# Shaping an antibody against a DUF5824 protein

The target is a small protein containing the DUF5824 domain. The antibody meets a mostly helical site and its adjoining loops, where hydrophobic side chains lie among lysines and arginines.

Target sequence: MAAPEKYQKMFGAERANKIYRRGLGAYYSSGSRPKMSAHQWAVARLKAHAKGKSTVKKADADLFRKKKA

Starting heavy and light variable domains: VH: QVQLVQSGGEVKKPGASVKVSCKASGYNLEFDIVSWVRQAPGQGLEWMGWIIAVFDTTKYAQKVQGRVSMTIDTHTSTANMELRSLRSDDTAVYYCAKRELQIVPEPNYEGKYVWGQGTTVTVSS VL: DVVMTQSPLSLPVTLGQPASISCRSSQSLVGSGGNTFLSWFQQRPGQSPRRLIYKASNRASGVPDRFSGSGSGTDFTLKISRVEAEDVGVYYCMQTAQEALTFGGGTKVEIK

Here is the predicted structure of the unmutated complex.
């Protein structure tokens, strides 16, 4: 259960996988969707980060904390 | 904030098709669930289906399964619903409605439902 | 599909008095995460619907506090503590617990 390689390259493997696991957990909070998997939900969170959506940027800001210059 | 503007009313004959559009100008529908709901004259609300663009996934009500198609064009911010093989009992006001997918759980968040103004489709011979 | 049954079908009410609308589902609306996926919508004459209540008891943004929702499992109630003239319209419950969404039949609230 790992983030797709596309997002691991984009965000780094550790960060991408942390976002992915948070997305798996969010699946059960969004109501029942028998046609969709927790994986699809987790990938949607990664895609939202790639598109710069404010909701995921706010929720996962700790994973993008700016390093010391 | 976001406004859904639907295409104009239509008069159709039985057996024809109708396409109703729903535009969210300046808003990206990729991470929304868009539902289509119709209301026959003097009747209650009837769910027709939903589409979720980010998952490339649709679900249709059994009553219209096989006759309906729903799409979202994220480039034009437009959702479309096509109903084929029209019958007189398809006469109704057709609404689009949307809410943001809750990809991130928040305690009091459910996403605001936004409804279009409705499109009257009349099917008569 | 989940069947949603509303009662009464018509509810004449005196201005300033309370109103209560019932909705029953054919199966539980509680999801695996413990949330109850029941919404209430209001449709004023000639207008598009608007959501009043989500997750059985949460008021949507901008909805007056005279509206409240309660219930769990299969039995739900929408209450208006003091009916105002602007509350005339048809009220619908809707479940989102299943993939196929369903509305109740509606309850028409009118001033007598």
């Amino acid at each position: 259960m790992a983030a797709p390689e596309k997002y691991q390259k984009m965000f780094g493997a550790e960060r991408a996988n942390k976002i992915y696991r948070r997305g798996l957990g969010a699946y059960y909070s969004s109501g029942s969707r028998p046609k969709m998997s927790a994986h699809q939900w987790a990938v949607a969170r990664l895609k939202a980060h790639a598109k710069g959506k404010s909701t995921v940027k706010k929720a996962d800001a700790d994973l993008f904390r700016k390093k010391k210059a | 904030q976001v406004q859904l503007v639907q295409s104009g009313g239509e008069v159709k004959k039985p057996g024809a098709s109708v396409k109703v559009s729903c535009k969210a100008s300046g808003y990206n529908l990729e991470f929304d669930i868009v539902s289509w709901v119709r209301q026959a004259p003097g009747q209650g609300l009837e769910w027709m289906g939903w589409i979720i663009a980010v998952f490339d996934t649709t679900k249709y009500a059994q009553k219209v399964q096989g006759r309906v198609s729903m799409t979202i064009d994220t480039h034009t911010s437009t959702a479309n619903m096509e109903l084929r093989s029209l019958r007189s009992d398809d006469t109704a006001v057709y609404y689009c409605a949307k809410r943001e997918l809750q990809i991130v759980p928040e305690p009091n968040y459910e996403g605001k439902y936004v409804w279009g103004q409705g499109t009257t489709v009349t099917v008569s011979s | 599909d989940v069947v949603m049954t509303q009662s009464p079908l018509s509810l004449p009410v005196t201005l300033g008095q309370p109103a209560s609308i019932s909705c029953r589902s054919s199966q539980s609306l509680v999801g695996s995460g413990g949330n109850t996926f029941l919404s209430w919508f209001q449709q004023r004459p000639g207008q598009s619907p608007r959501r009043l209540i989500y997750k059985a008891s949460n008021r949507a943004s901008g909805v007056p506090d005279r509206f409240s929702g309660s219930g769990s499992g299969t039995d739900f109630t929408l209450k208006i503590s003091r009916v105002e003239a602007e509350d005339v319209g048809v009220y619908y419950c809707m479940q989102t617990a299943q993939e196929a969404l369903t509305f109740g039949g509606g309850t028409k609230v009118e001033i007598k």

Residues are numbered sequentially along each chain, and those labelled heavy or light belong to the antibody. Every structure and binding outcome here is computed, not measured. Each variant is built on the running best, initially the starting design, and compared with it.

## Light CDR3 and heavy CDR2

Heavy E106 has no stable target contact, and light T96 grazes target R33. Does heavy E106D with light T96D cost us any predicted binding?

Result: No, predicted binding improves, and both swaps enter the running best. Heavy D106 still has no stable partner, while light D96 forms a salt bridge with target K35. Placing an acid beside this basic loop is the likelier cause, though the swaps are not tested separately.

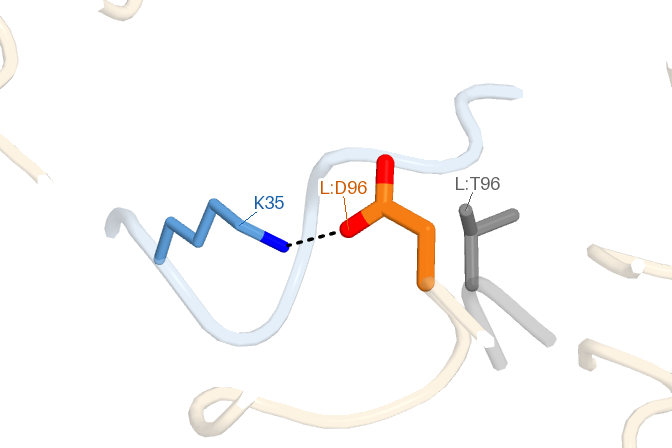
Light T96D beside target K35, with the old side chain gray, the new one orange and target residues blue. In every panel, a dashed line is a polar contact in that particular model; the text counts only contacts that most of the models share.

Heavy V54 rests against target K47, and heavy F55 against target M36, Q40, V43 and A44. Heavy R99 sits near the like-charged target K35, and light F37 touches target G31. If we make heavy V54F/F55Y/R99T and light F37N, do we lose predicted affinity?

Result: Yes, predicted affinity falls. Heavy F54 spreads over target M36, V43, A44 and K47, while heavy Y55 keeps only Q40 and V43. Heavy T99 and light N37 make no lasting contact. The lost aromatic packing may outweigh both the added bulk and the relief of charge repulsion.

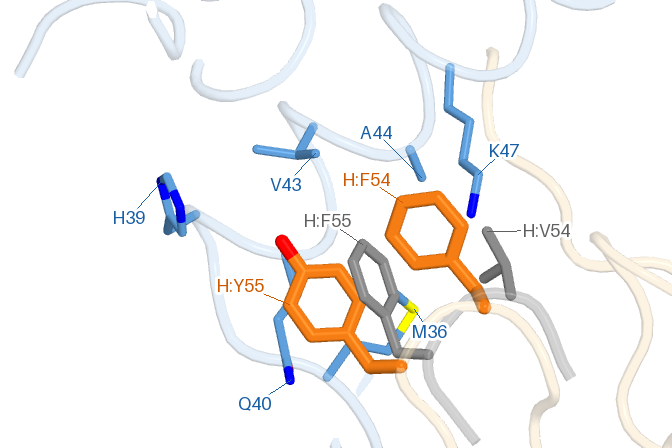
Heavy V54F/F55Y with target M36, Q40, V43, A44 and K47.

Heavy W50 leans on target K35, and heavy V54 on target K47. Good or bad for predicted binding: heavy W50Q/V54E?

Result: Very bad; predicted binding drops sharply, and the antibody cannot be placed reliably. An acid near a lysine looks attractive, but lysine also has a hydrocarbon stem. Two polar replacements may give up useful packing against those stems.

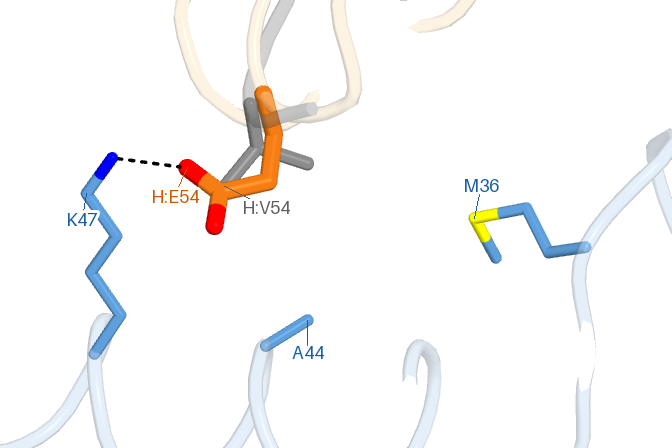
Heavy V54E with target M36, A44 and K47.

## The CDR1 loops and heavy L101

Heavy F31 nestles among target K47, A48, K51 and K53, while light G33 brushes target Y28. Does the heavy F31A, light G33E variant show enhanced predicted affinity over the running best?

Result: No, predicted affinity is greatly diminished, and no dependable binding mode emerges. Alanine probably cannot fill the space that the ring occupies between the lysine stems, although the new glutamate could also contribute.

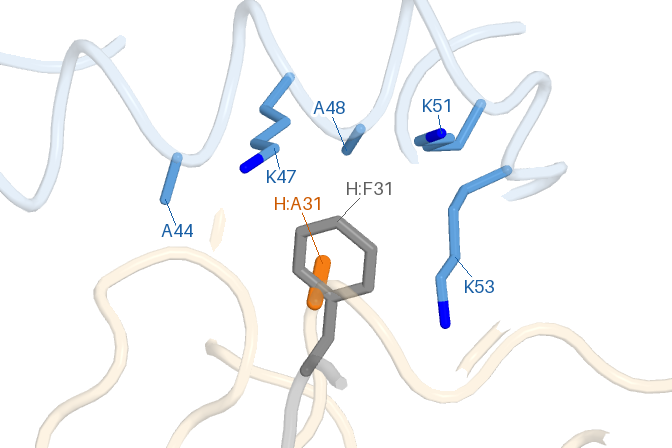
Heavy F31A with target A44, K47, A48, K51 and K53.

Heavy L101 lightly touches target M36 and W41, and light A97 skims target P34. If heavy L101G and light A97K were the only differences from the running best, would predicted binding remain the same?

Result: No, it is predicted to decrease steeply, with the arrangement of the complex left uncertain. Glycine removes a hydrophobic side chain and may loosen the loop, while lysine brings positive charge toward target R33 and K35. Either could be responsible.

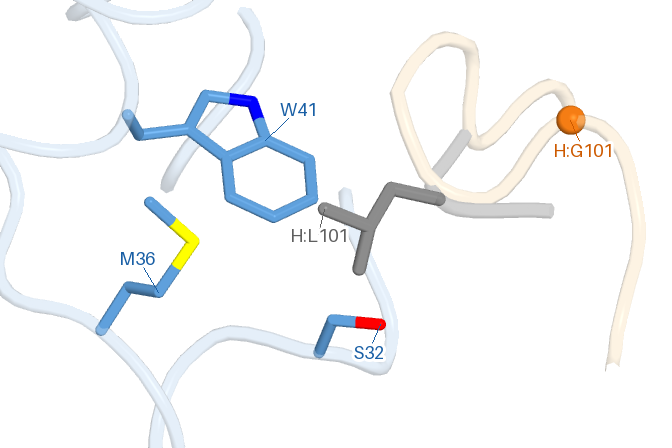
Heavy L101G, overlaid on the earlier design's pose, with target S32, M36 and W41.

Light S32 and G33 both make glancing contact with target Y28. What does light S32T/G33S do to the predicted interaction?

Result: Nothing notable; the modelled interaction holds, and the running best is unchanged. Light T32 grazes target S32, and light S33 grazes target Y28, S30 and G31. This edge appears to tolerate small polar side chains without rewarding them.

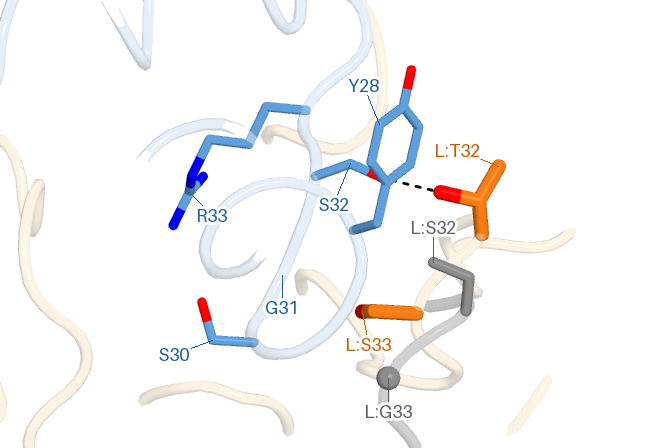
Light S32T/G33S with target Y28, S30, G31, S32 and R33.

Heavy F31 lies against target K47, A48, K51 and K53, and heavy L101 just reaches target M36 and W41. Does heavy F31L/L101M cost us any predicted binding?

Result: Yes, much of the predicted binding is lost, and no trustworthy pose is found. Both replacements are hydrophobic, so shape seems to matter too. Leucine lacks the broad, flat face of phenylalanine, and methionine is more flexible than the leucine it replaces.

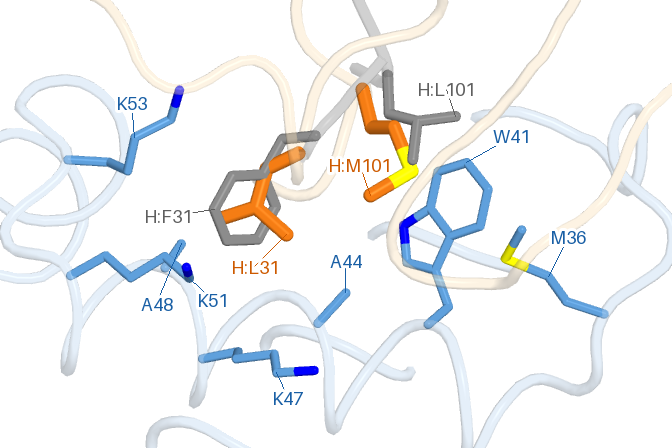
Heavy F31L/L101M with target M36, W41, A44, K47, A48, K51 and K53.

Besides heavy F31 in its lysine cluster, heavy W50 contacts target K35, heavy V54 target K47, and light E99 target P34. If we make heavy F31L/W50E/V54Q and light E99Y, do we lose predicted affinity?

Result: Yes, predicted affinity falls a long way, again without a reliable pose. The heavy chain gives up two rings and a valine, probably stripping away nonpolar contact. No single swap can be blamed.

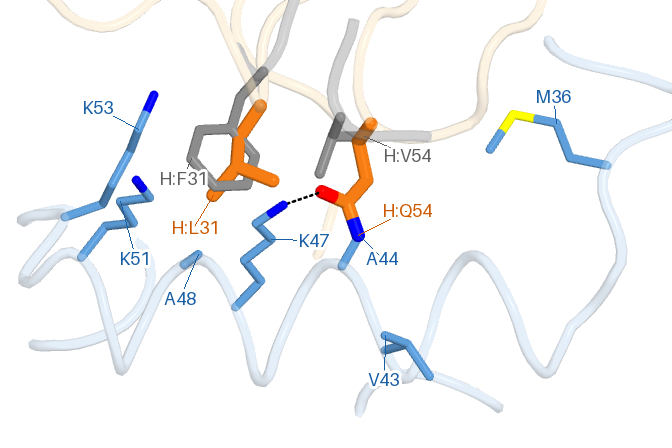
Heavy F31L/V54Q with target M36, A44, K47, A48, K51 and K53.

## The CDR3 loops and the light-chain edge

Heavy V104 sits against target V56 and A59, and light E99 against target P34. Good or bad for predicted binding: heavy V104I with light E99D?

Result: Good; predicted binding rises, and both swaps are carried forward. Heavy I104 keeps the valine's partners and adds target R45 and T55, while light D99 hydrogen-bonds to the backbone of target K35. Elsewhere, heavy V54 gains target A44 and light F37 loses target G31. Isoleucine's extra carbon plausibly fills spare room, and the shorter acid may sit better against the loop.

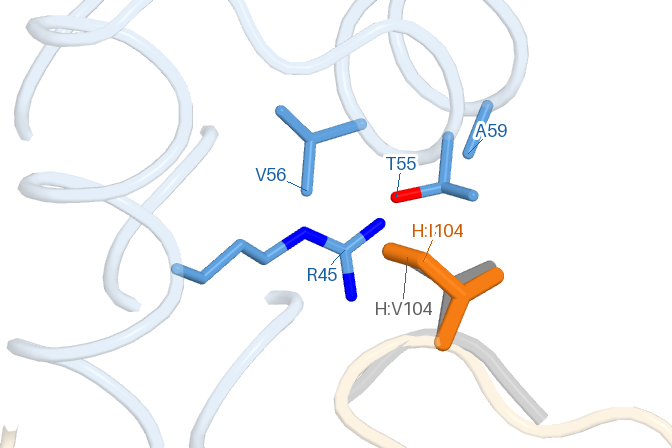
Heavy V104I with target R45, T55, V56 and A59.

Heavy E100 forms a salt bridge with target K53, and light S32 now has no consistent contact. Does the heavy E100R, light S32Y variant show enhanced predicted affinity over the running best?

Result: No, predicted affinity is diminished. Light Y32 settles against target Y28 and S32, but heavy R100 puts a positive charge beside target K53. Heavy V54 also loses target A44, and heavy I104 loses target R45. Turning attraction into repulsion probably costs more than the tyrosine returns.

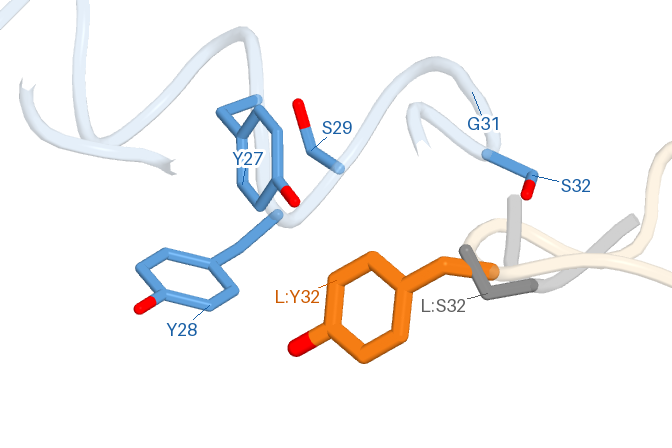
Light S32Y with target Y27, Y28, S29, G31 and S32.

## Around target M36 and W41

Heavy F55 covers target M36, Q40, W41 and A44, while heavy F31 lies against target K47, A48, K51 and K53. If heavy F31L/F55L were the only difference from the running best, would predicted binding remain the same?

Result: No, it is predicted to decrease greatly, and the complex has no convincing arrangement. Two smaller, branched side chains probably cannot cover the surface that the rings do.

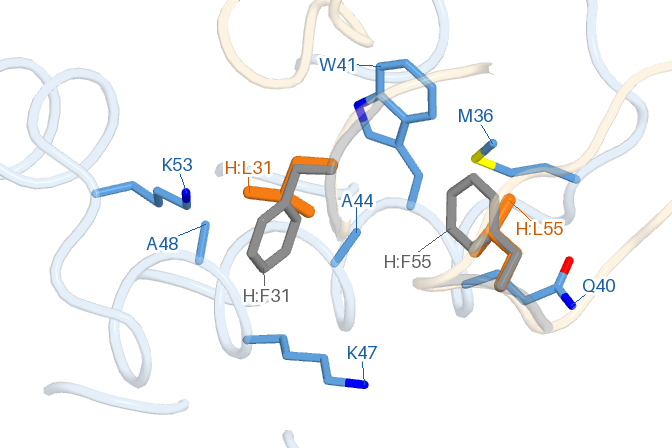
Heavy F31L/F55L with target M36, Q40, W41, A44, K47, A48 and K53.

Heavy T57 brushes target M36, and heavy R99 brushes target R33. What does heavy T57Q/R99K do to the predicted interaction?

Result: It loosens the modelled interaction. Heavy Q57 only skims target K35, M36 and Q40, and heavy K99 lies near the like-charged target R33. The antibody shifts, bringing heavy I52 onto target M36 and giving heavy Q102 a backbone hydrogen bond with target W41, but also moving heavy K59 close to target K35. Crowded positive charges may cancel those gains.

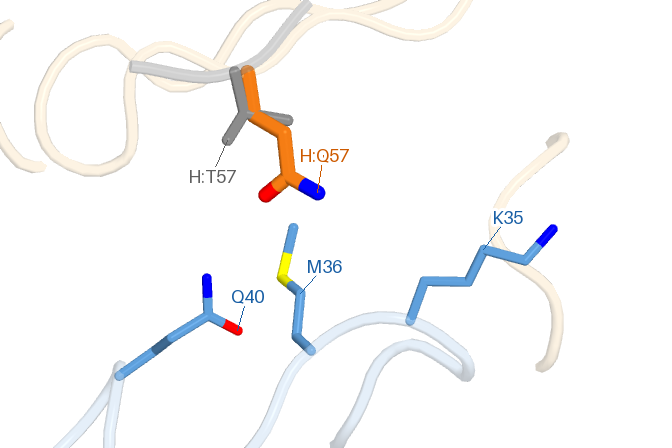
Heavy T57Q with target K35, M36 and Q40.

Heavy F55 spans target M36, Q40, W41 and A44, and heavy L101 grazes target R33, P34 and W41. Does heavy F55L/L101F cost us any predicted binding?

Result: Yes, the predicted loss is large. Heavy L55 retains target M36 and Q40, with a backbone hydrogen bond to the latter, while heavy F101 takes over W41 and A44 and also touches M36. Heavy R99 ends up near target R33. The same patch stays covered, so the contacts do not explain a loss this large.

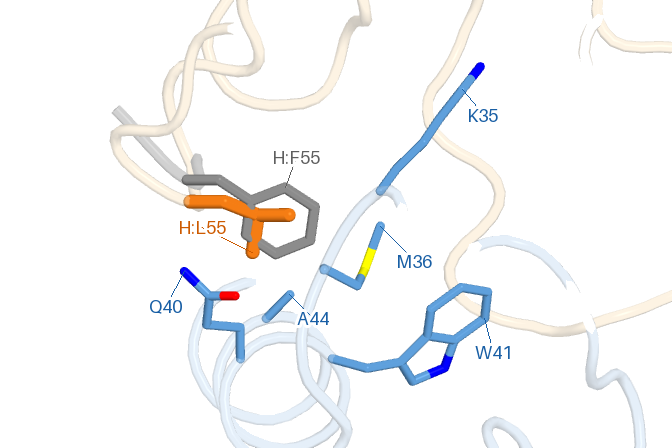
Heavy F55L with target M36, Q40, W41 and A44.

Heavy F31 and F55 hold the same patches as before, light S32 has no lasting partner, and light F37 rests on target R33. If we make heavy F31I/F55Y and light S32E/F37Y, do we lose predicted affinity?

Result: Yes, predicted affinity falls. Heavy I31 keeps only target A48 and K53, and heavy Y55 again lies against Q40 and V43, away from M36 and A44. Light E32 meets target G31, while light Y37 only grazes target S32 and R33. New packing of heavy E30 on target K51 and heavy I103 on target V56 apparently cannot offset the reduced coverage at the three phenylalanine positions.

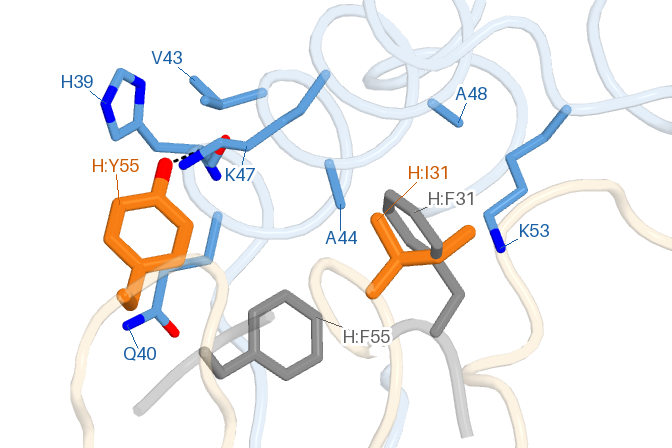
Heavy F31I/F55Y with target Q40, V43, A44, K47, A48 and K53.

## Along heavy CDR3

Heavy T57 and Q102 lightly touch target M36 and W41, respectively. Heavy P105 rests on target A26, and heavy G111 has no stable contact. Good or bad for predicted binding: heavy T57V/Q102P/P105G/G111Y?

Result: Good; predicted binding improves, and all four swaps join the running best. Heavy V57 presses against target M36. Heavy P102 fits against target S30 and W41, with backbone hydrogen bonds to both. Heavy G105 makes a backbone hydrogen bond with target S29, and heavy Y111 brushes S30.

Heavy I103 gains a backbone hydrogen bond with target R45 and contact with V56, although heavy I104 loses its packing on R45 and heavy R99 nears target R33. Proline restricts a backbone and glycine frees it, so together they may reshape the loop for a closer fit. Their individual contributions are unknown.

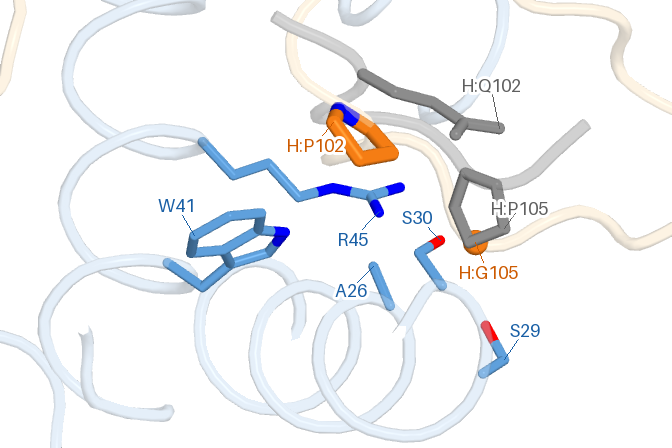
Heavy Q102P/P105G with target A26, S29, S30, W41 and R45.

Neither heavy A53 nor heavy P107 has a stable target contact. Does the heavy A53E/P107E variant show enhanced predicted affinity over the running best?

Result: No, predicted affinity is comparable, and the swaps are not kept. Neither glutamate finds a partner, suggesting that negative charge adds little unless it reaches a basic residue.

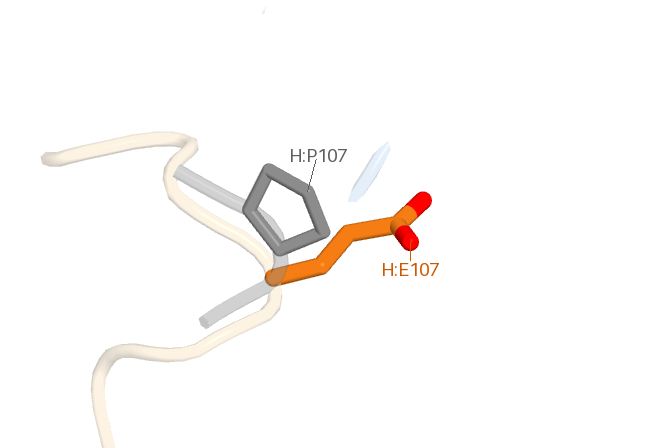
Heavy P107E, with no target residue close enough to be drawn.

## The whole interface

The best design overall carries heavy T57V/Q102P/V104I/P105G/E106D/G111Y and light T96D/E99D. It is predicted to bind far better than the start, though its modelled interface is only moderately certain.

Final sequences: VH: QVQLVQSGGEVKKPGASVKVSCKASGYNLEFDIVSWVRQAPGQGLEWMGWIIAVFDVTKYAQKVQGRVSMTIDTHTSTANMELRSLRSDDTAVYYCAKRELPIIGDPNYEYKYVWGQGTTVTVSS VL: DVVMTQSPLSLPVTLGQPASISCRSSQSLVGSGGNTFLSWFQQRPGQSPRRLIYKASNRASGVPDRFSGSGSGTDFTLKISRVEAEDVGVYYCMQDAQDALTFGGGTKVEIK

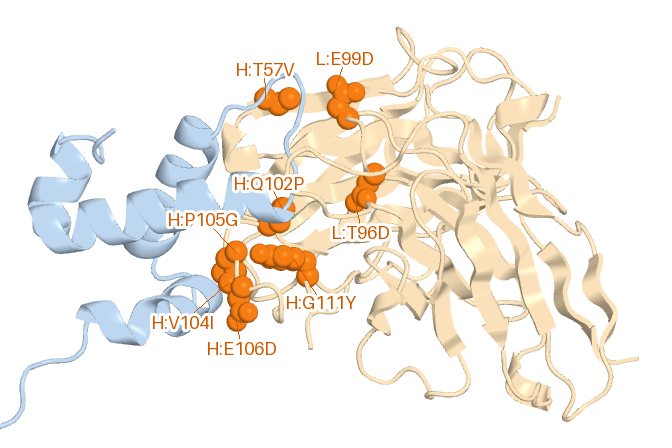
The final complex, with the target pale blue, the antibody pale orange and side chains that differ from the start as orange spheres.

The predictions favor phenylalanine at heavy 31, among target K47, A48, K51 and K53, and at heavy 55, over target M36, Q40, W41 and A44. Every variant replacing either fares worse, though always with other swaps present. Heavy V57 adds a small hydrophobic contact with target M36.

In heavy CDR3, they favor L101 and P102 against target W41, followed by branched hydrophobic residues at 103 and 104 along target A44, R45, T55, V56 and A59. Together with G105, this stretch makes backbone hydrogen bonds with target S29, S30, W41 and R45.

Acids are favored where they have partners: heavy E30 with target K47 and K51, and heavy E100 with K53. Light D96 and D99 line the basic loop, although their final contacts are a backbone hydrogen bond with target R33 and packing against P34, rather than the earlier bonds to K35.

The predictions argue against adding positive charge near target R33, K35 or K53, making heavy W50 and V54 polar, and assuming that any hydrophobic side chain can stand in for a well-fitted ring.